The starting design was an 86-residue minibinder set against a CoA-binding domain-containing protein from Gammaproteobacteria. Every structure and binding effect described here was computed, not measured.

Target sequence, possibly one domain of the protein: MQNPLIVVLGASNKPHRYACKALKMLQEYGYHVIPVHPKLENIEGLVVKHQLGHIHEPVDTLTLYIGPQRVSPLIDDIITLKPSRVVLNPGTECEKLEQALIQNDISFVKDCTLIMLEQGRF

Starting binder: QNIEEKFNEVLQKIDAYVRKKIASLVNDSTLEQIILRFLHKFDEAADTEAQVNGITDTEDINKVMDKHLEFMFTLIDKEAEKLKAQ

The predicted pose of the binder on its target:
């Protein structure tokens, strides 16, 4: 079995935040994880990428932890990344992104990464 | 009050407010999904304002959280009115 690459867009080093909890759980489950954040350098022992365009490996899943205002300027980068799947966590739903994903044949789900992991259906 | 304690306190208030306003309007599964949506929306919105405005001081971050808590109450009231109209 391949170890799928999971990209966390809007990663956080603050333990209370859902993005940080998701990153920790992905690591605990043994996934290959790349955190993306515009300013942070390291999160939970992982080197942070500041832009999606710096990721050159095939991406299985992009999980979003940024809302519509912050994701709107990144839509073209997400399409170029061409992940096999995008997870729109609660509160991150974005009509412009969803339309772009449909138009470019990129699968997505409106779900919760933490719950998907806890239930073994990620 | 440290940021983690404040964050958890706000989450508890959002949870309670959704239950107060919406629990009688939907089944338990739908209620839990609605609660989750507002908890994550608060998390994202508060972080966005703090990040965009360069807010790093603990007291100022806590004020941002209070502002977004009040905004969540407004959104929850609106959701409850939509559900009552169905």
């Amino acid at each position: 079995m391949q170890n799928p690459l999971i990209v966390v867009l809007g990663a956080s080093n603050k333990p209370h935040r859902y993005a940080c909890k998701a990153l920790k759980m992905l690591q605990e489950y043994g996934y290959h994880v790349i955190p993306v954040h515009p300013k942070l350098e390291n999160i939970e022992g992982l080197v942070v990428k500041h832009q999606l365009g710096h990721i050159h490996e095939p991406v299985d899943t992009l999980t979003l932890y940024i809302g519509p205002q912050r994701v709107s300027p990144l839509i073209d980068d997400i399409i170029t990344l061409k992940p096999s799947r995008v997870v729109l966590n609660p509160g991150t739903e974005c009509e412009k992104l969803e339309q772009a994903l449909i138009q470019n044949d990129i699968s997505f789900v409106k779900d919760c990464t933490l719950i998907m992991l806890e239930q073994g259906r990620f | 009050q440290n940021i983690e304690e404040k964050f958890n306190e706000v989450l508890q208030k959002i949870d309670a407010y959704v239950r107060k306003k919406i629990a009688s309007l939907v089944n338990d599964s739908t209620l839990e999904q609605i609660i989750l949506r507002f908890l994550h929306k608060f998390d994202e919105a508060a972080d966005t304002e703090a990040q965009v405005n360069g807010i790093t001081d603990t007291e100022d971050i806590n004020k941002v959280m209070d502002k977004h808590l009040e905004f969540m109450f407004t959104l929850i009231d609106k959701e409850a009115e939509k559900l009552k109209a169905q």

The binder lay on the target mainly along helix 2. Its L36, L39 and H40 covered a patch formed by target Y18, P90 and C112, while its R37 paired with target E93. Further along, binder D43, E44 and D47 formed salt bridges to the target arginines R17 and R70, and binder T48 and Q51 hydrogen-bonded to the latter. From helix 1, F7 reached target H16.

## Mutant 1: F7->R and E44->D

Binder F7 had rested on target H16, while E44 had touched target I66 and G67, hydrogen-bonded to the G67 backbone and paired with R70. The mutant was predicted to underperform the start by a wide margin. It could not be placed reliably on the target, and neither substitution could be blamed separately.

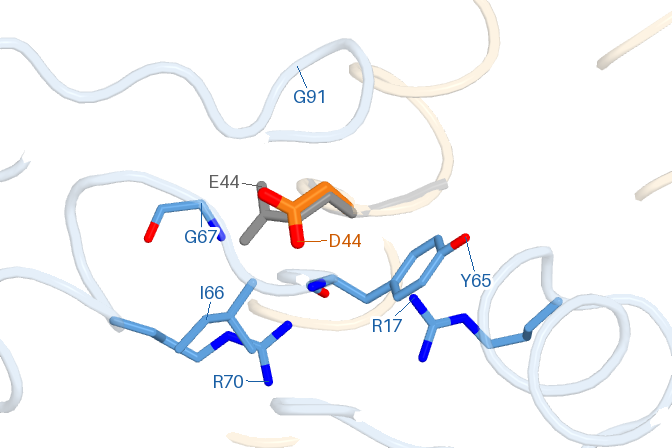
E44->D overlaid on the earlier pose, with the old side chain gray, the new one orange and target residues, including I66, G67 and R70, blue. Here and below, any dashes link polar atoms that lie close in one sampled model; the text counts only contacts that most of the models share.

## Mutant 2: Q33->D

Binder Q33, on helix 2, had made no lasting contact with the target. The likely effect of Q33->D was much stronger predicted binding, and it was carried forward. The aspartate found no steady partner either, although binder R37 now reached target P90. The contacts did not explain so large a gain.

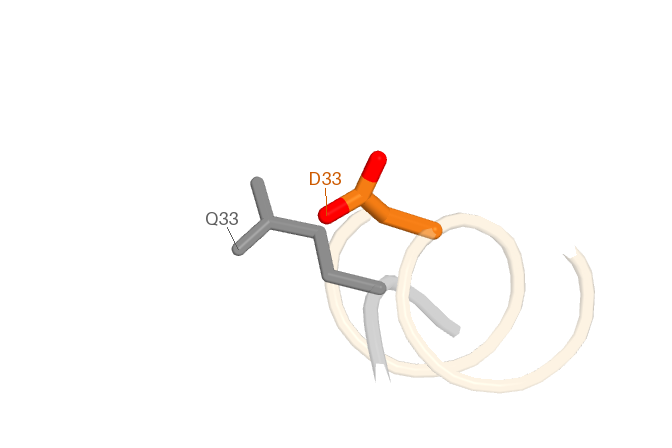
Q33->D, with no target residue near enough to be drawn.

## Mutant 3: F7->Y

This substitution added a hydroxyl to the binder ring lying against target H16. Its computed effect on binding was detrimental. The tyrosine still met H16, but binder R37 left target P90, and binder D43 lost its packing against target R17 and its hydrogen bond to the Y18 backbone. The hydroxyl may have disturbed the neighboring fit.

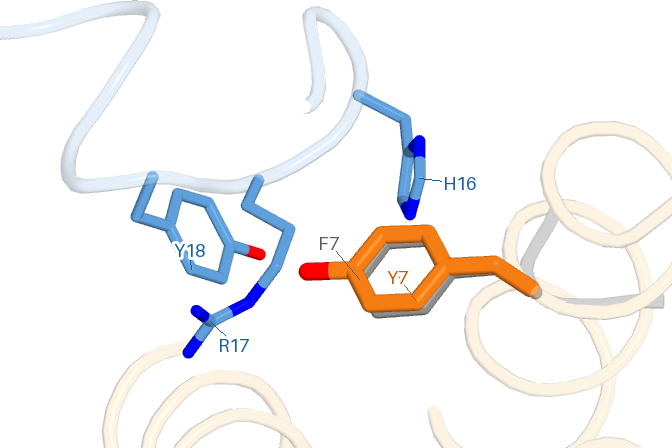
F7->Y beside target H16, R17 and Y18.

## Mutant 4: L36->M

In the best design so far, L36 on helix 2 sat against target C112. With L36->M applied, modelled binding was greatly reduced. Methionine met target I115 instead, suggesting that branched leucine fitted this spot better than a longer, more flexible chain.

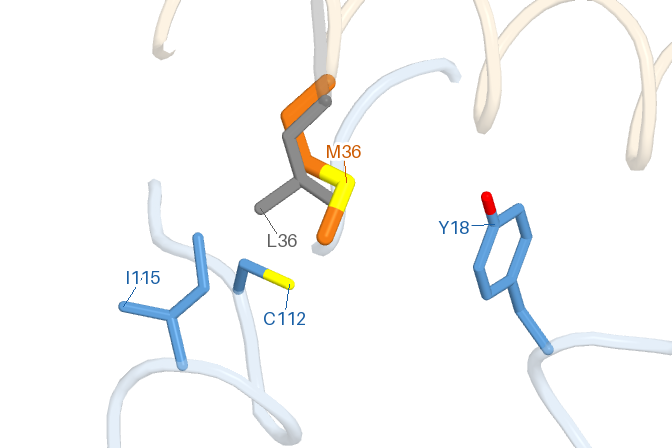
L36->M near target Y18, C112 and I115.

## Mutant 5: L36->G and E44->D

These substitutions removed the binder side chain touching target C112 and shortened the acid touching target I66, G67 and R70. In prediction, the pair fell far below the best design so far. No dependable binding arrangement emerged. Glycine and aspartate both favor helices less than the residues they replaced, so either might have contributed.

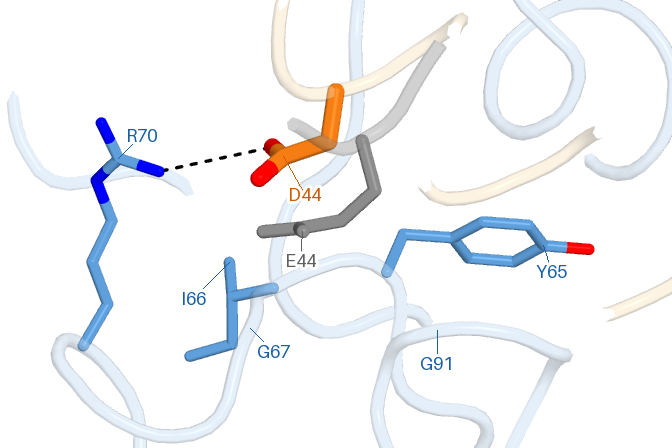
E44->D near target I66, G67 and R70.

## Mutant 6: D47->Y

Binder D47, on helix 2, had formed salt bridges with both target R17 and R70. The expected result of D47->Y was far weaker binding. Tyrosine still lay against R17, but both bridges vanished, as did the hydrogen bond from binder T48 to target R70. New packing elsewhere, on target Y18 and C112, apparently could not replace the charge.

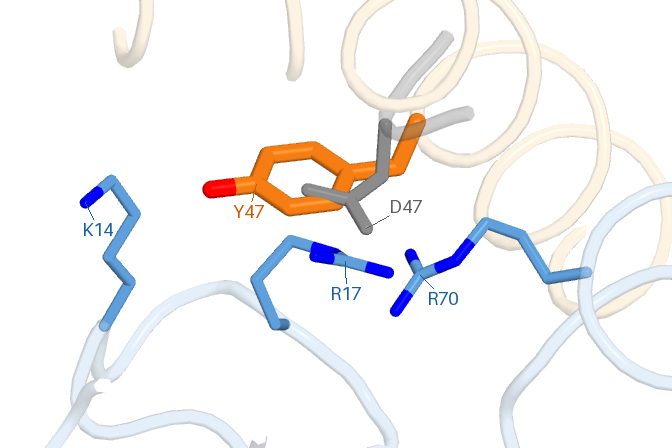
D47->Y with target K14, R17 and R70.

## Mutant 7: H40->W

Binder H40, midway along helix 2, had nestled against target Y18 and P90. The modelled effect of H40->W on binding was severely detrimental. The binder's placement became uncertain, plausibly because the double ring was too bulky for this central site.

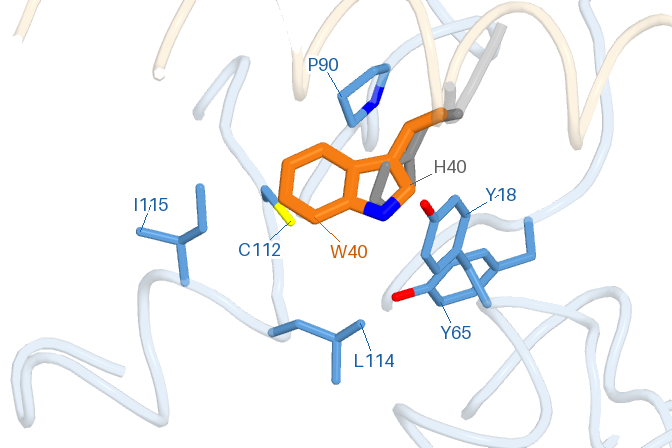
H40->W among target Y18, Y65, P90 and C112.

## Mutant 8: F7->S

Here a small polar side chain replaced the helix 1 ring touching target H16. With F7->S applied, binding was predicted to drop sharply. Serine still reached H16, while binder L36 lost target C112. Together with the tyrosine result, this suggested a preference for a large, wholly nonpolar ring.

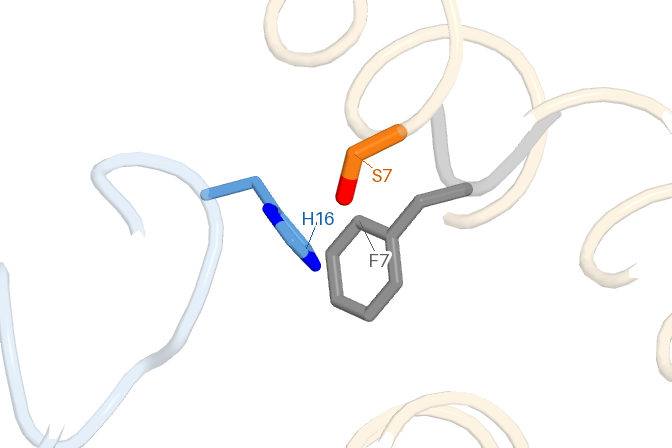
F7->S beside target H16.

## Mutant 9: D47->Q

A neutral amide replaced the binder acid that bridged target R17 and R70. The mutant was computed to trail the best design so far by a long way. The binder shifted, bringing the glutamine against target Y18. Binder L36 left target C112, and binder E44 lost its packing on target G67 and its bridge to R70. The charge at position 47 probably helped hold the helix in register.

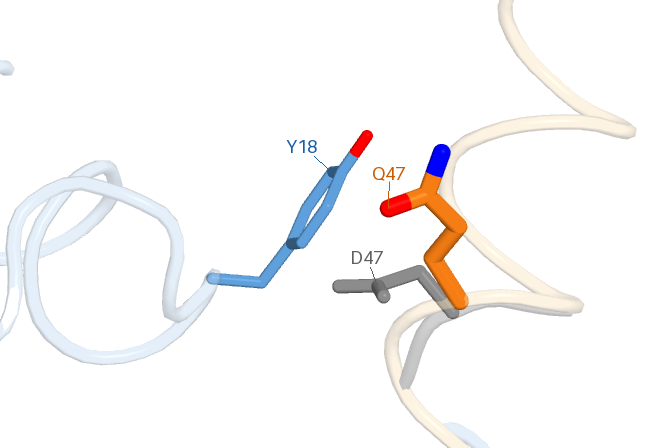
D47->Q near target Y18, with the old binder overlaid on the new pose.

## Mutant 10: D43->Q

Binder D43, on helix 2, had lain against target R17 and Y18, pairing with the arginine and hydrogen-bonding to the tyrosine's backbone. The likely effect of D43->Q was much weaker modelled binding. No trustworthy pose remained. A short acid presumably satisfied both partners in a way that a longer, neutral amide could not.

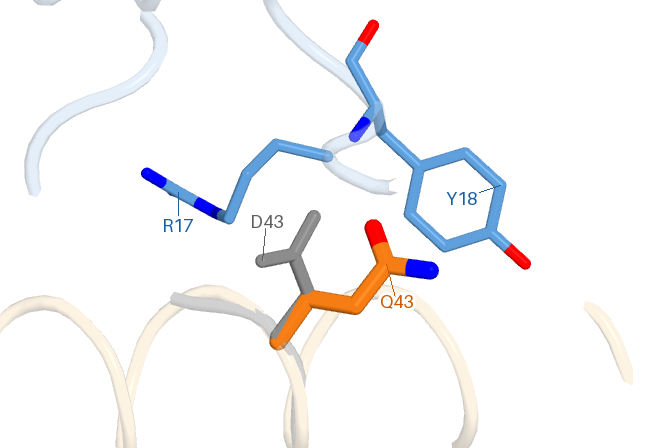
D43->Q overlaid on the earlier pose, with target R17 and Y18.

## Mutant 11: H40->M

Methionine replaced the binder histidine resting on target Y18 and P90. The predicted effect on binding was favorable, and H40->M joined Q33->D in the best design so far. M40 kept both partners and added target C112, which binder L36 exchanged for target Y18. Binder L11 and K41 also gained contacts, with target Y18 and G91 respectively. A pliable nonpolar chain seemed to suit this largely hydrophobic patch.

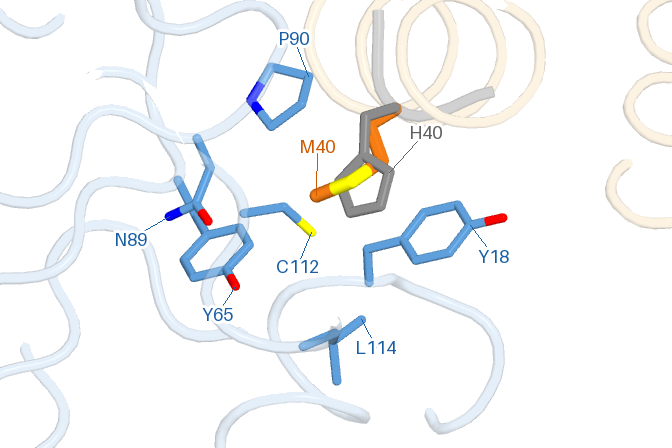
H40->M among target Y18, P90 and C112.

## Mutant 12: L11->M and D43->Y

Binder L11, on helix 1, had touched target Y18, and binder D43 had held target R17 and the Y18 backbone. With both substitutions applied, expected binding was heavily reduced. The complex could not be modelled with confidence. Losing the acid was a plausible cause, given D43->Q, although L11->M was never tried alone.

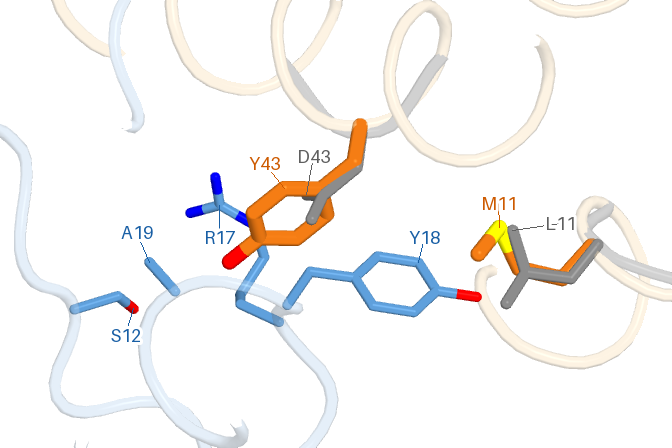
D43->Y and L11->M overlaid on the earlier pose, near target R17, Y18 and A19.

## Mutant 13: E4->S and D43->K

Binder E4, on helix 1, had leaned on target H16, while binder D43 had paired with target R17. This mutant was predicted to underperform the best design so far severely. Its position on the target was unresolved. Lysine facing arginine would be expected to repel, though the share due to E4->S was unknown.

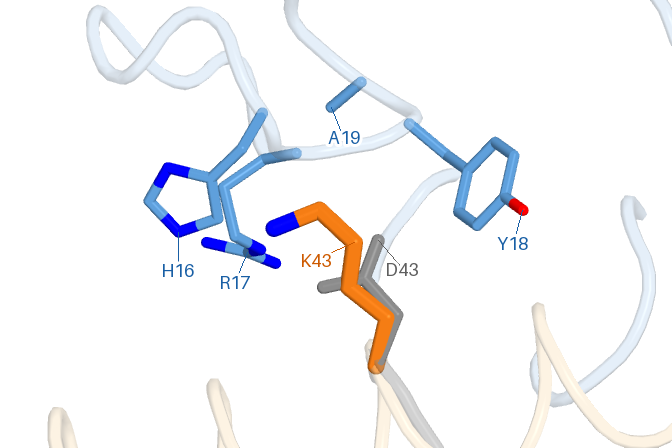
D43->K overlaid on the earlier pose, near target H16, R17 and Y18.

## Mutant 14: I3->Y and L11->Y

On helix 1, I3 had only grazed target H16, and L11 had contacted target Y18. The computed result of the two tyrosines was far weaker binding. Y3 hydrogen-bonded to target H16, Y11 stayed on target Y18, and helix 2 gained contacts with target I115 and D111. However, binder D43 lost its hydrogen bond to the target backbone, and binder K41 and T48 lost packing. The added bulk may have displaced more valuable interactions than it created.

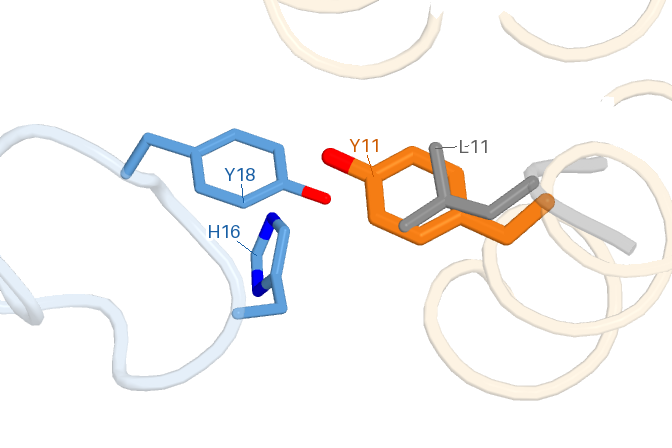
L11->Y with target H16 and Y18.

## Mutant 15: T48->Y

Binder T48, late in helix 2, had touched target Q69 and R70, hydrogen-bonding to the arginine. The effect of T48->Y on predicted binding was strongly detrimental. Tyrosine kept both neighbors but moved its hydrogen bond to Q69, while binder Q51 bonded to target R70 and binder L36 regained target C112. These contacts offered no clear reason for the loss.

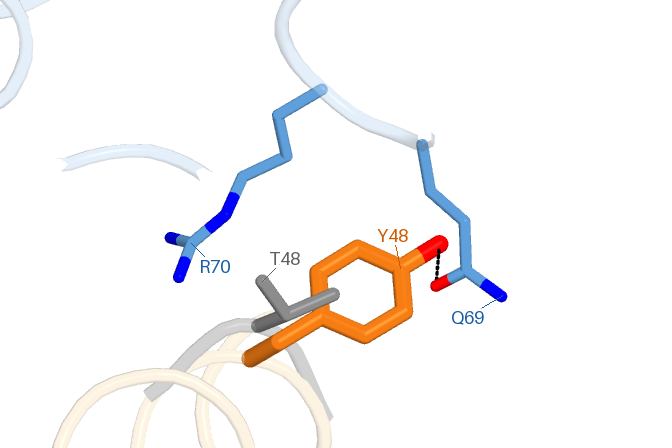
T48->Y beside target Q69 and R70.

## Mutant 16: R37->Q

Binder R37, on helix 2, had lain across target P90 and paired with target E93. With R37->Q applied, modelled binding was roughly maintained, and the substitution was not kept. Glutamine preserved the P90 contact without the salt bridge, which therefore seemed to add little.

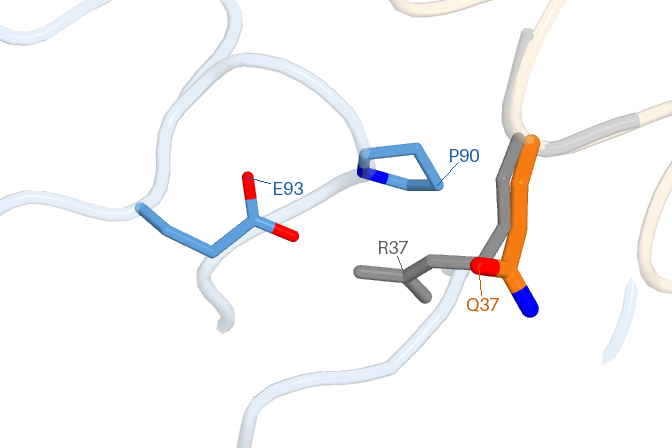
R37->Q with target P90 and E93.

## Mutant 17: M40->V and E44->V

Binder M40 had covered target Y18, P90 and C112, and binder E44 had engaged target I66, G67 and R70. The pair was predicted to outperform the best design so far, and both valines were carried forward. V40 retained target Y18 and P90, while V44 traded the glutamate's polar bonds for packing against target Y65, I66, G91 and T92. Among other shifts, binder D33 reached target I115 and Q119, and binder F7 reached target R17. Compact nonpolar side chains may have seated the helix more snugly, but neither valine was tested alone.

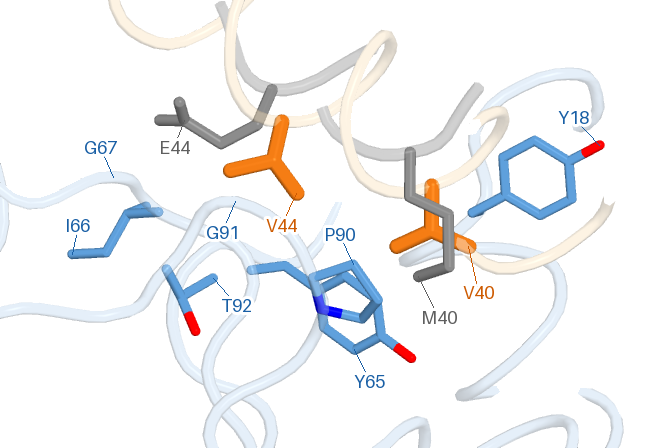
M40->V and E44->V among target Y18, Y65, I66, P90, G91 and T92.

## Mutant 18: E4->P and R37->K

Binder E4 had touched target H16. Binder R37 by now lay against target P90 and I115, paired with target D111 and sat near the like-charged target R121. The substitutions left predicted binding neither clearly stronger nor weaker, and were not retained. Both new residues kept the packing, although the D111 bridge and the contact of binder F7 with target R17 disappeared. Proline was probably tolerated because it fell near the start of helix 1.

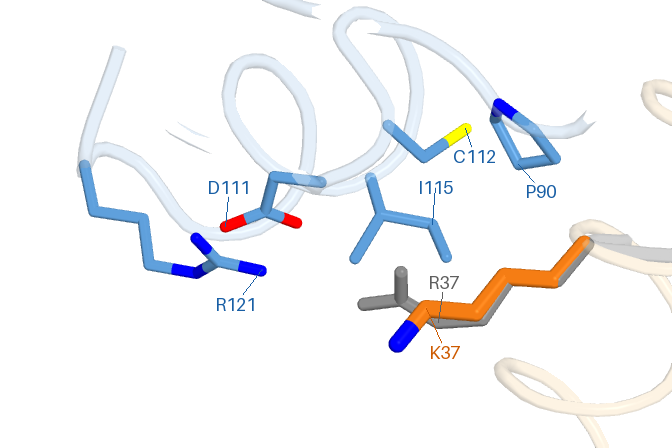
R37->K near target P90, D111, I115 and R121.

## Mutant 19: E4->I

Isoleucine replaced the binder glutamate beside target H16. The computed effect on binding was about neutral, so glutamate stayed. Isoleucine made the same contact, suggesting that this position needed no charge.

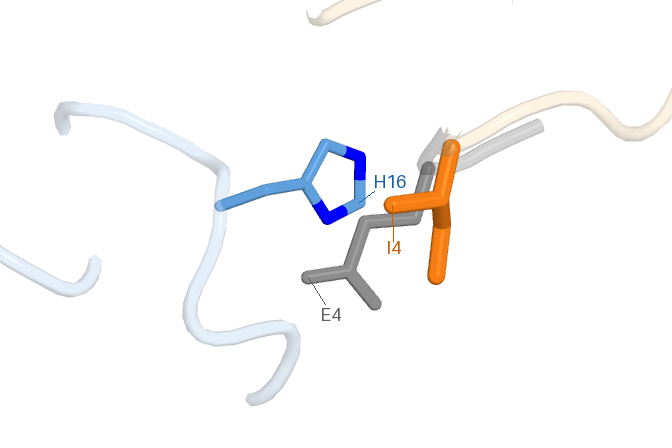
E4->I beside target H16.

## The resulting design

The best design overall was mutant 17, which differed from the start by Q33->D, H40->V and E44->V and was predicted to bind far better.

Its sequence: QNIEEKFNEVLQKIDAYVRKKIASLVNDSTLEDIILRFLVKFDVAADTEAQVNGITDTEDINKVMDKHLEFMFTLIDKEAEKLKAQ

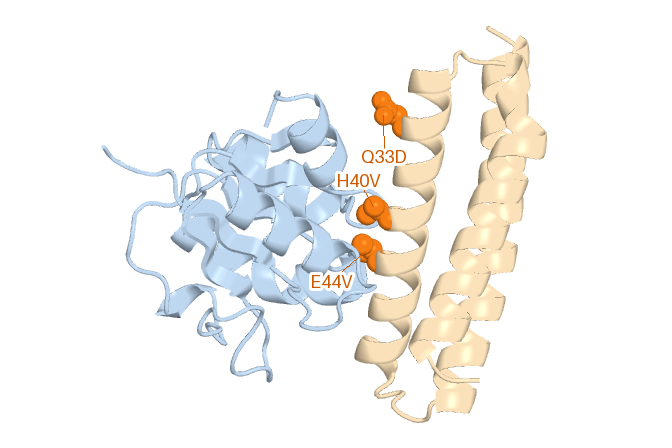
The whole final complex, with the target pale blue, the binder pale orange and side chains that differ from the start as orange spheres.

The predictions favored a helix pairing short acids with modestly sized nonpolar side chains. Binder D43 held target R17 and the Y18 backbone, and binder D47 bridged target R17 and R70. Every mutant that replaced either fared far worse. Over the target surface around Y18, P90 and I66, the predictions preferred leucine at binder position 36 and methionine at 40 or, better still, valines at 40 and 44 together. They also favored phenylalanine at 7, threonine at 48 and, for unclear reasons, aspartate at 33.

Binder positions 4 and 37 tolerated change. The substitutions to avoid were those that removed the two key acids or put large aromatic rings at 40, at 48, or at 3 and 11 together, even where the rings brought new contacts.